The target is the invasion associated locus B (IalB) protein from Xanthobacteraceae.

Target sequence: MIGRTAIALSVMFLASTGAMAAKPTAMGEYKDWSAWRFNVDGKPQCYTISTPTSAKPERLTHGDVTFFVTALPDTAQRTEVSFQTGYNFASGSQVVASIGDDKFVMMTEGSSAWLRRAEREPAFLEALRGGSEMNISATSARGNDTSYVFSLNGVTAATNRILSGCR

Starting minibinder sequence: MKTEKEMILEELEEVIRIAEEVLKERNTERGKRLLVWVIHLYMYVVLMGDDDEIDEEDEEFILEILEELLEKLRKELNS

A model of the two together, with the target as the first chain:
Amino acid sequence: MIGRTAIALSVMFLASTGAMAAKPTAMGEYKDWSAWRFNVDGKPQCYTISTPTSAKPERLTHGDVTFFVTALPDTAQRTEVSFQTGYNFASGSQVVASIGDDKFVMMTEGSSAWLRRAEREPAFLEALRGGSEMNISATSARGNDTSYVFSLNGVTAATNRILSGCR
Amino acid sequence: MKTEKEMILEELEEVIRIAEEVLKERNTERGKRLLVWVIHLYMYVVLMGDDDEIDEEDEEFILEILEELLEKLRKELNS
Repeated sequence: MIGRTAIALSVMFLASTGAMAAKPTAMGEYKDWSAWRFNVDGKPQCYTISTPTSAKPERLTHGDVTFFVTALPDTAQRTEVSFQTGYNFASGSQVVASIGDDKFVMMTEGSSAWLRRAEREPAFLEALRGGSEMNISATSARGNDTSYVFSLNGVTAATNRILSGCR
Repeated sequence: MKTEKEMILEELEEVIRIAEEVLKERNTERGKRLLVWVIHLYMYVVLMGDDDEIDEEDEEFILEILEELLEKLRKELNS
């Protein structure tokens, strides 16, 4: 069953816990990247986001397209990248992020993508910090090939902020 | 009177709580991915701009994804 009734059933199953999810609050703007804090269950989650400077094909409706870097201070990776679009990716498709000569393959589920090999998260972070632009290519469930350009201007400051602010 | 955007954000906040409780019960990688996905969807809605209206196509997309997330969370809890 699609729609609001499915949500209500899940709420009844787990409704007794009562903890309020906190709205995200801005931690700062770092040129083309903004940093955000989201307090869940008394613990901060911090992430920085950016949106594309170019989305192609221009004639298509891409929805809101967002790249995330999430602080994971208790892990060897230190951060986790992910990619969100306003459409579902083609089933079984991969997203490719390119920064200069570095390429990173991301797995997809629904409208979300994440790095295929988690051990490459530190390399992705270093590529972000060392680059000026990131190009991302994807395939929509409707069969359209899409591509995006992200400015990396400010990402170093933004990632420093989320790592220090969410220890 | 709550706006459409506010109503959707409240539903997403509840799904975040559900995802967090599923993770407390079963701390799995799939549960972590589901929590990340619902947080991404929450931020997608937060960042839709200044007006309180969501166009029909975005609303359909959000509701379809919410149903999928809830089904996957239920399955994860029962696996």

All structures and effects on binding here are computed, so they are plausible estimates rather than measurements.

With the binder replacements E14D, K24M and F61L, does the candidate hold onto the target as well as the starting design?

Prediction: No, it is expected to hold on less well. In the starting design, E14 rests against target V11, K24 forms a salt bridge with target D41, and F61 covers target G86, Y87 and S111. The candidate cannot be placed reliably on the target, so its contacts are unknown, and no single replacement can be blamed. The starting design remains the current lead.

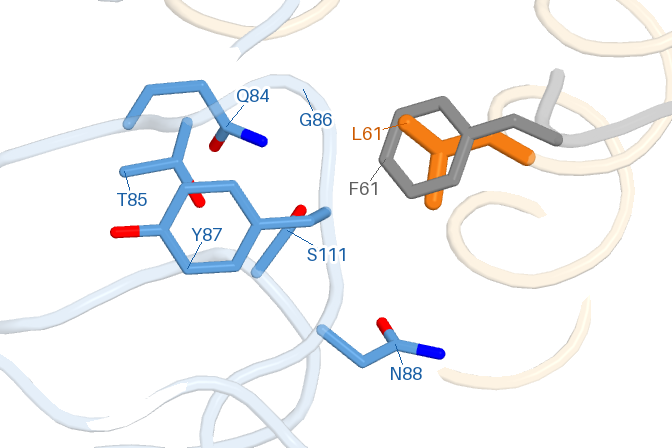
F61L is shown near target G86, Y87 and S111, with the old side chain gray, the new one orange and target residues blue. Throughout, dashed lines are the polar contacts of just the one model drawn; only those that persist from model to model count as bonds in the text.

Statement: I18W would impair recognition of the target. True?

Prediction: True, modelled recognition suffers, and I18 stays. This isoleucine in binder helix 1 makes a hydrophobic contact with target L14. Tryptophan may be too bulky here, though there is no dependable model of the new complex to confirm that.

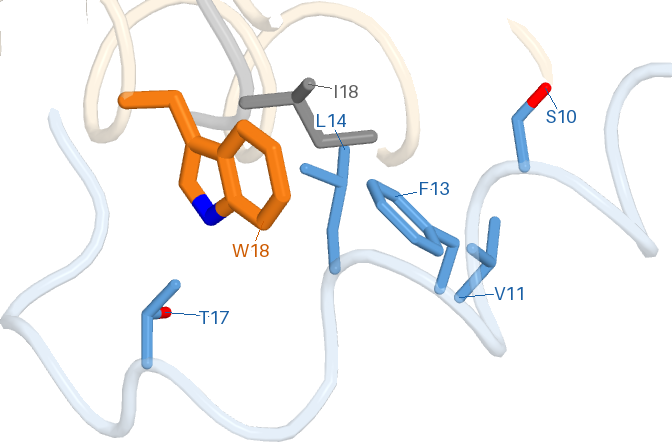
I18W is shown near target V11, F13 and L14.

Should you worry that F61S might wreck binding?

Prediction: No, it seems to leave predicted binding alone. Serine in binder helix 3 only grazes target G86, giving up the ring's packing on target G86, Y87 and S111. However, the binder shifts, bringing its I39 against target V40 and its Y44 against target T85, which may compensate. The current lead keeps F61.

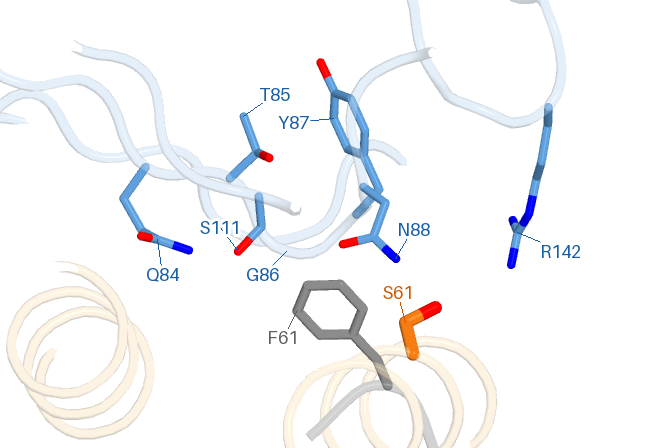
F61S is shown near target T85, G86, Y87 and S111.

How does a candidate with Y42W compare with the current lead?

Prediction: It probably underperforms, and is set aside. Y42, in binder helix 2, lies against target P24 and F38. With tryptophan, no trustworthy bound arrangement emerges. One possible reading is that this site accommodates a single aromatic ring better than a larger fused pair.

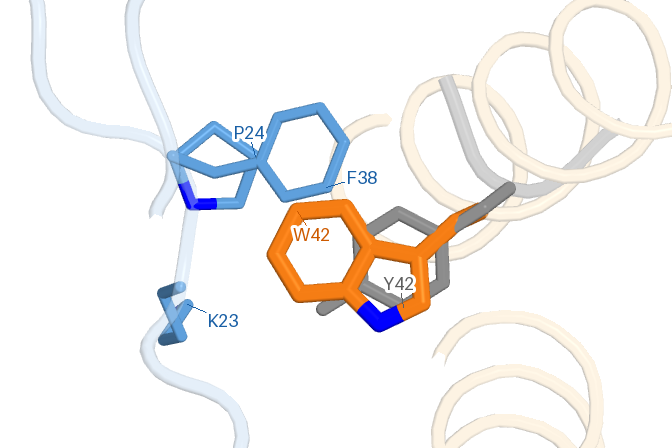
Y42W is shown near target K23, P24 and F38.

Should the V36R candidate be considered a downgrade from the current lead?

Prediction: No, it is an upgrade and becomes the current lead. Valine in binder helix 2 scarcely reaches target E80, whereas arginine lies against it and forms a salt bridge. A polar side chain plausibly suits this acidic neighbour better. Elsewhere, binder E20 and L35 gain packing on target D41 and V40, respectively, and binder H40 trades packing on target S82 for a hydrogen bond to target T70.

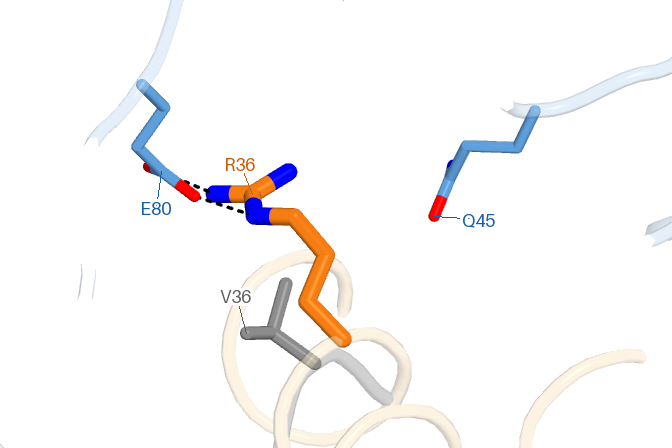
V36R is shown near target Q45 and E80.

Which word fits binding after E14V: stronger or weaker?

Prediction: Neither; computed binding is about equal. In the current lead, E14 of helix 1 has no consistent partner on the target. Valine adds a hydrophobic contact with target V11, but this apparently counts for little, and E14 stays.

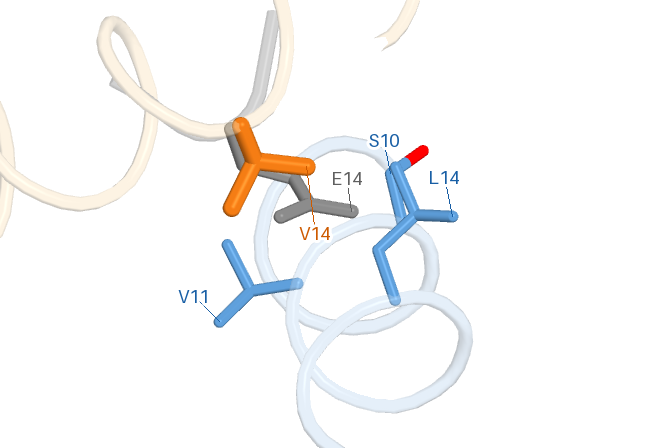
E14V is shown near target S10, V11 and L14.

Does a candidate with E56L, E57T and K72R grip the target as well as the current lead?

Prediction: No, its modelled grip is poorer, and none of these helix 3 replacements is kept. Beforehand, binder E56 only brushes target I2, binder E57 has no lasting contact, and binder K72 lies against target E109 in a salt bridge. Arginine preserves the positive charge, but the candidate's position on the target is too uncertain to reveal what causes the decline.

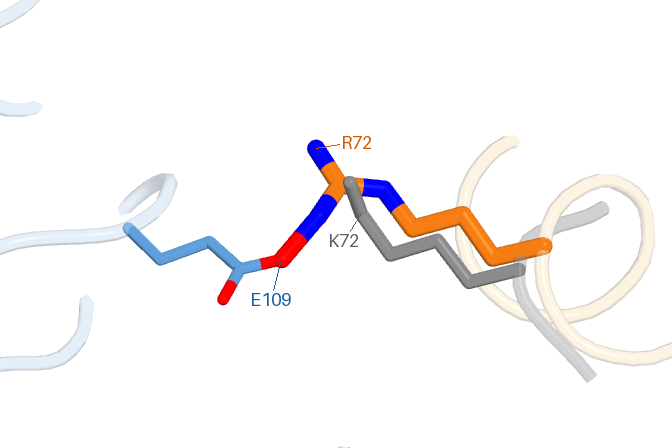
K72R is shown near target E109.

Statement: M7D, W37L and M43L together would impair recognition of the target. True?

Prediction: True, recognition is expected to weaken, so the current lead stands. Binder position 7 makes no regular contact in either form. In helix 2, W37 hydrogen-bonds to target Q84 and packs against target E109 and S112, while leucine merely skims target Q84 and S112. Binder L43 keeps methionine's contacts with target P24, W36 and F68 and adds target Y47. Binder E20 and K24 also lose their links to target D41. Losing the broad tryptophan ring is a plausible cause, but it is not tested alone.

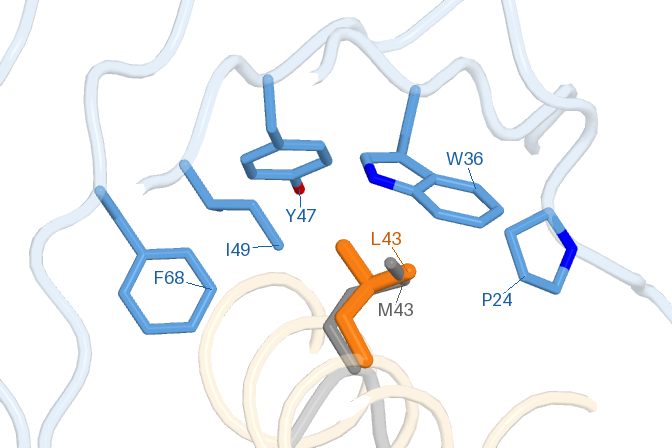
M43L is shown near target P24, W36, Y47 and F68.

Is there reason to fear that Y44R might spoil binding?

Prediction: No, it is predicted to enhance binding, and it joins the current lead. Tyrosine in binder helix 2 hydrogen-bonds to the backbone of target D64 and touches target D64, Q84, T85 and G86. Arginine keeps that backbone bond, adds a salt bridge with D64, and hydrogen-bonds to Q84 and the T85 backbone, while lying along target T66, F68 and Q84. Its charged tip, rich in hydrogen-bond donors, seems well matched to this cluster of oxygens. Binder V46, L47 and M48 also gain contacts, although binder K24 and L35 lose theirs with target D41 and V40.

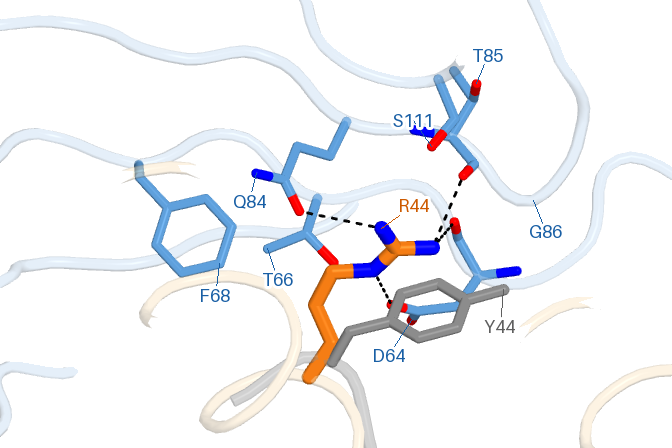
Y44R is shown near target D64, T66, F68, Q84 and T85.

How does R36N affect the binder relative to the current lead?

Prediction: The candidate probably outperforms the current lead, and takes its place. Asparagine gives up the salt bridge with target E80 and only lightly meets target E80 and Q84. Binder W37 and E68 gain hydrogen bonds to target S111 and N88, respectively, while binder H40 loses its bond to target T70. The salt bridge thus appears dispensable, and the benefit may come from adjustments elsewhere.

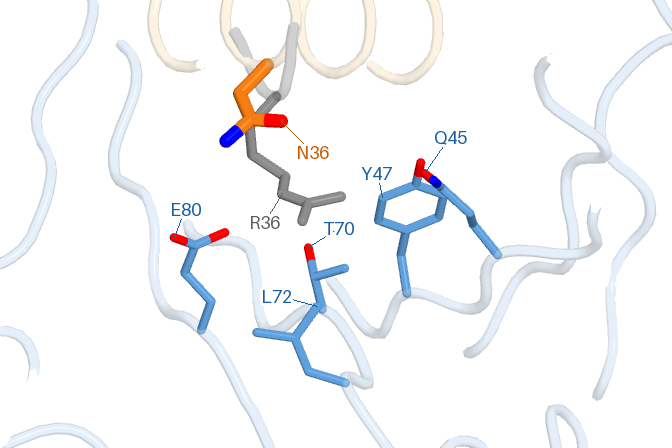
R36N is shown near target T70, L72 and E80.

Would combining R17E, N36R and F61Y count as a downgrade?

Prediction: Yes, a large one, and the current lead is unchanged. R17 in binder helix 1 rests on target M12, a contact that glutamate does not maintain. Binder R36 recovers the salt bridge with target E80. Binder Y61 still covers target G86 and Y87, and hydrogen-bonds to target S111 and the Y87 backbone. Meanwhile, binder R44 loses its packing on target T66, and binder E68 its bond to target N88. These mixed changes do not explain so large a drop or single out one replacement.

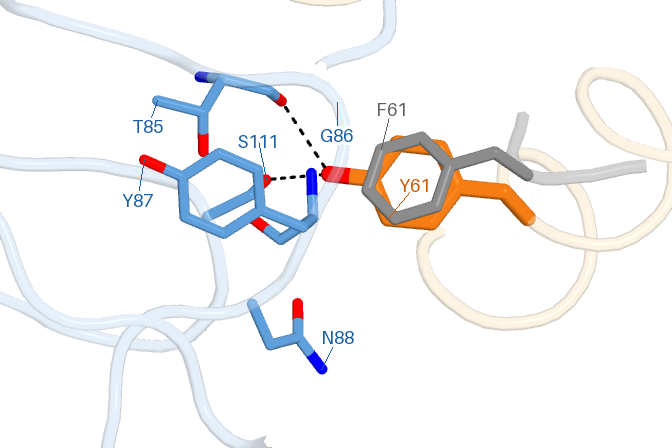
F61Y is shown near target G86, Y87, N88 and S111.

Is binding stronger or weaker with D58Y?

Prediction: Neither; it is modelled as about the same, and D58 stays. Aspartate in binder helix 3 is only just within reach of target G63 and D64. Tyrosine leans on target D64 and hydrogen-bonds to it, but binder M48 loses its contact with that same residue, so the gain and loss may cancel.

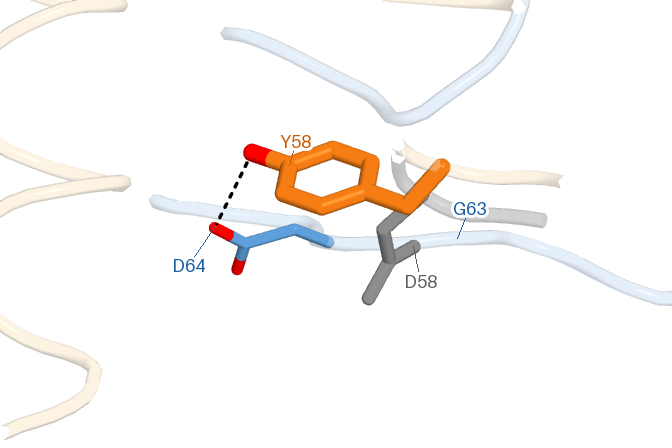
D58Y is shown near target G63 and D64.

Does the I65T candidate still hold onto the target as well as the current lead?

Prediction: Yes, it is expected to hold on even better, and T65 is carried forward. Isoleucine in binder helix 3 makes glancing contact with target N88 and S111. Threonine grazes only S111, and binder E68 loses its hydrogen bond to target N88. A smaller, polar side chain may suit these polar loop residues, but the contacts do not account for the improvement.

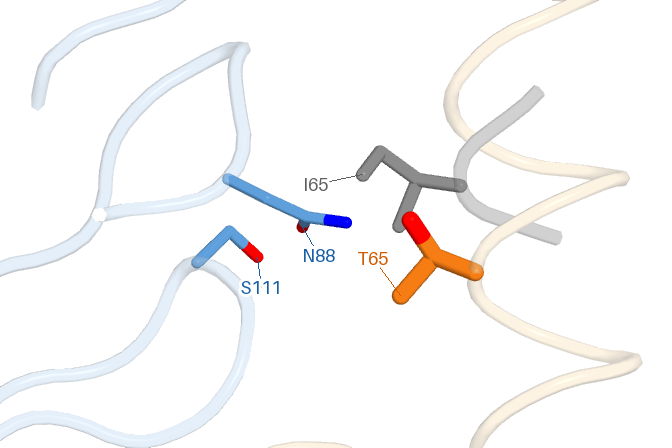
I65T is shown near target N88 and S111.

Statement: N36R, M43T and L66I together would impair recognition of the target. True?

Prediction: Not true; computed recognition improves, and the candidate becomes the current lead. Binder R36 regains the salt bridge with target E80 and reaches target L72. Binder M43 sits against target P24, W36, F38 and F68, whereas threonine meets target W36 and Y47 and hydrogen-bonds to Y47. Neither side chain at binder position 66 consistently touches the target. The binder also shifts: its Y42 and F61 reach target K23 and N88, respectively, while its E13 leaves target A21 and its W37 loses contact with target Q84 and G110. The new hydrogen bond may help, but the improvement belongs to the combination.

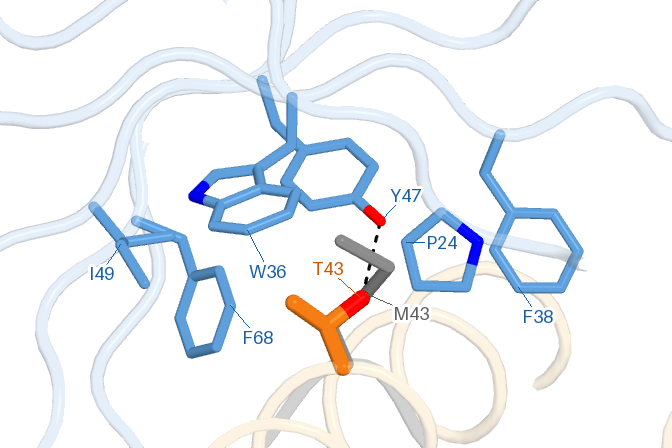
M43T is shown near target P24, W36, F38, Y47 and F68.

Should you be concerned that R44H might damage binding?

Prediction: Yes, binding is predicted to worsen, so R44 stays. Histidine still touches and hydrogen-bonds to target D64, but it loses arginine's salt bridge, its bonds to target Q84 and the T85 backbone, and its packing along target T66, F68 and Q84. Binder M48 also parts from target D64. Being shorter and mostly uncharged, histidine probably cannot span this site as arginine does.

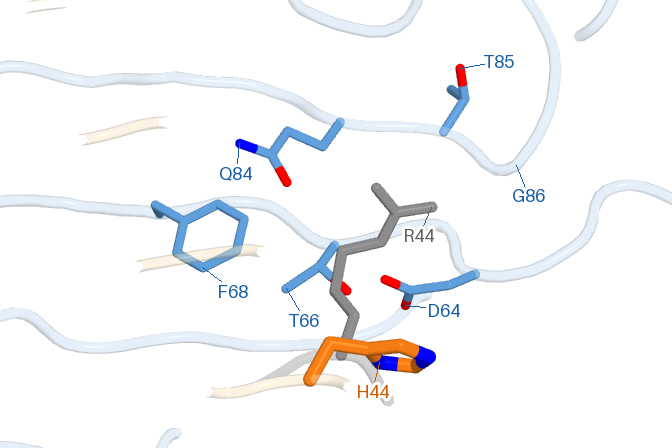
R44H is shown near target D64, T66, F68, Q84 and T85.

The best design overall carries V36R, M43T, Y44R, I65T and L66I. It is predicted to be far better than the starting design, and its interface is modelled with confidence.

Final sequence: MKTEKEMILEELEEVIRIAEEVLKERNTERGKRLLRWVIHLYTRVVLMGDDDEIDEEDEEFILETIEELLEKLRKELNS

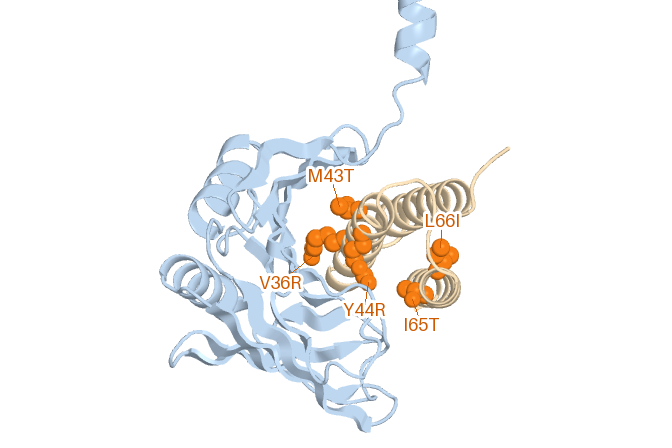
The whole final complex is shown with the target pale blue, the binder pale orange and the side chains that differ from the start as orange spheres.

The predictions favor a binder that lays helix 2 across the target's strands. The clearest preference is for arginine at binder position 44, where a long, positive side chain can engage target D64, Q84 and T85 together. Tyrosine is favored over tryptophan at binder position 42, beside target P24 and F38. Binder position 36, near target E80, seems to want a polar residue: arginine beats valine and appears in the best combination, although asparagine beats arginine as a single replacement. The same helix places W37 against target E109 and S112, I39 against target F38 and V40, H40 against target F68 and T70, and T43 against target W36 and Y47, though none of these is tested alone.

Around this core, the favored design pairs binder R30 and K72 with the acidic target E109 and has a small, polar threonine at binder position 65. Binder F61 covers the target loop around G86 and Y87, yet serine does about as well, and added contacts at binder positions 14 and 58 bring no clear gain. The predictions argue against tryptophan at binder positions 18 and 42, against histidine or tyrosine in place of binder R44 and, more tentatively, against shrinking binder W37 or reversing the charge of binder R17.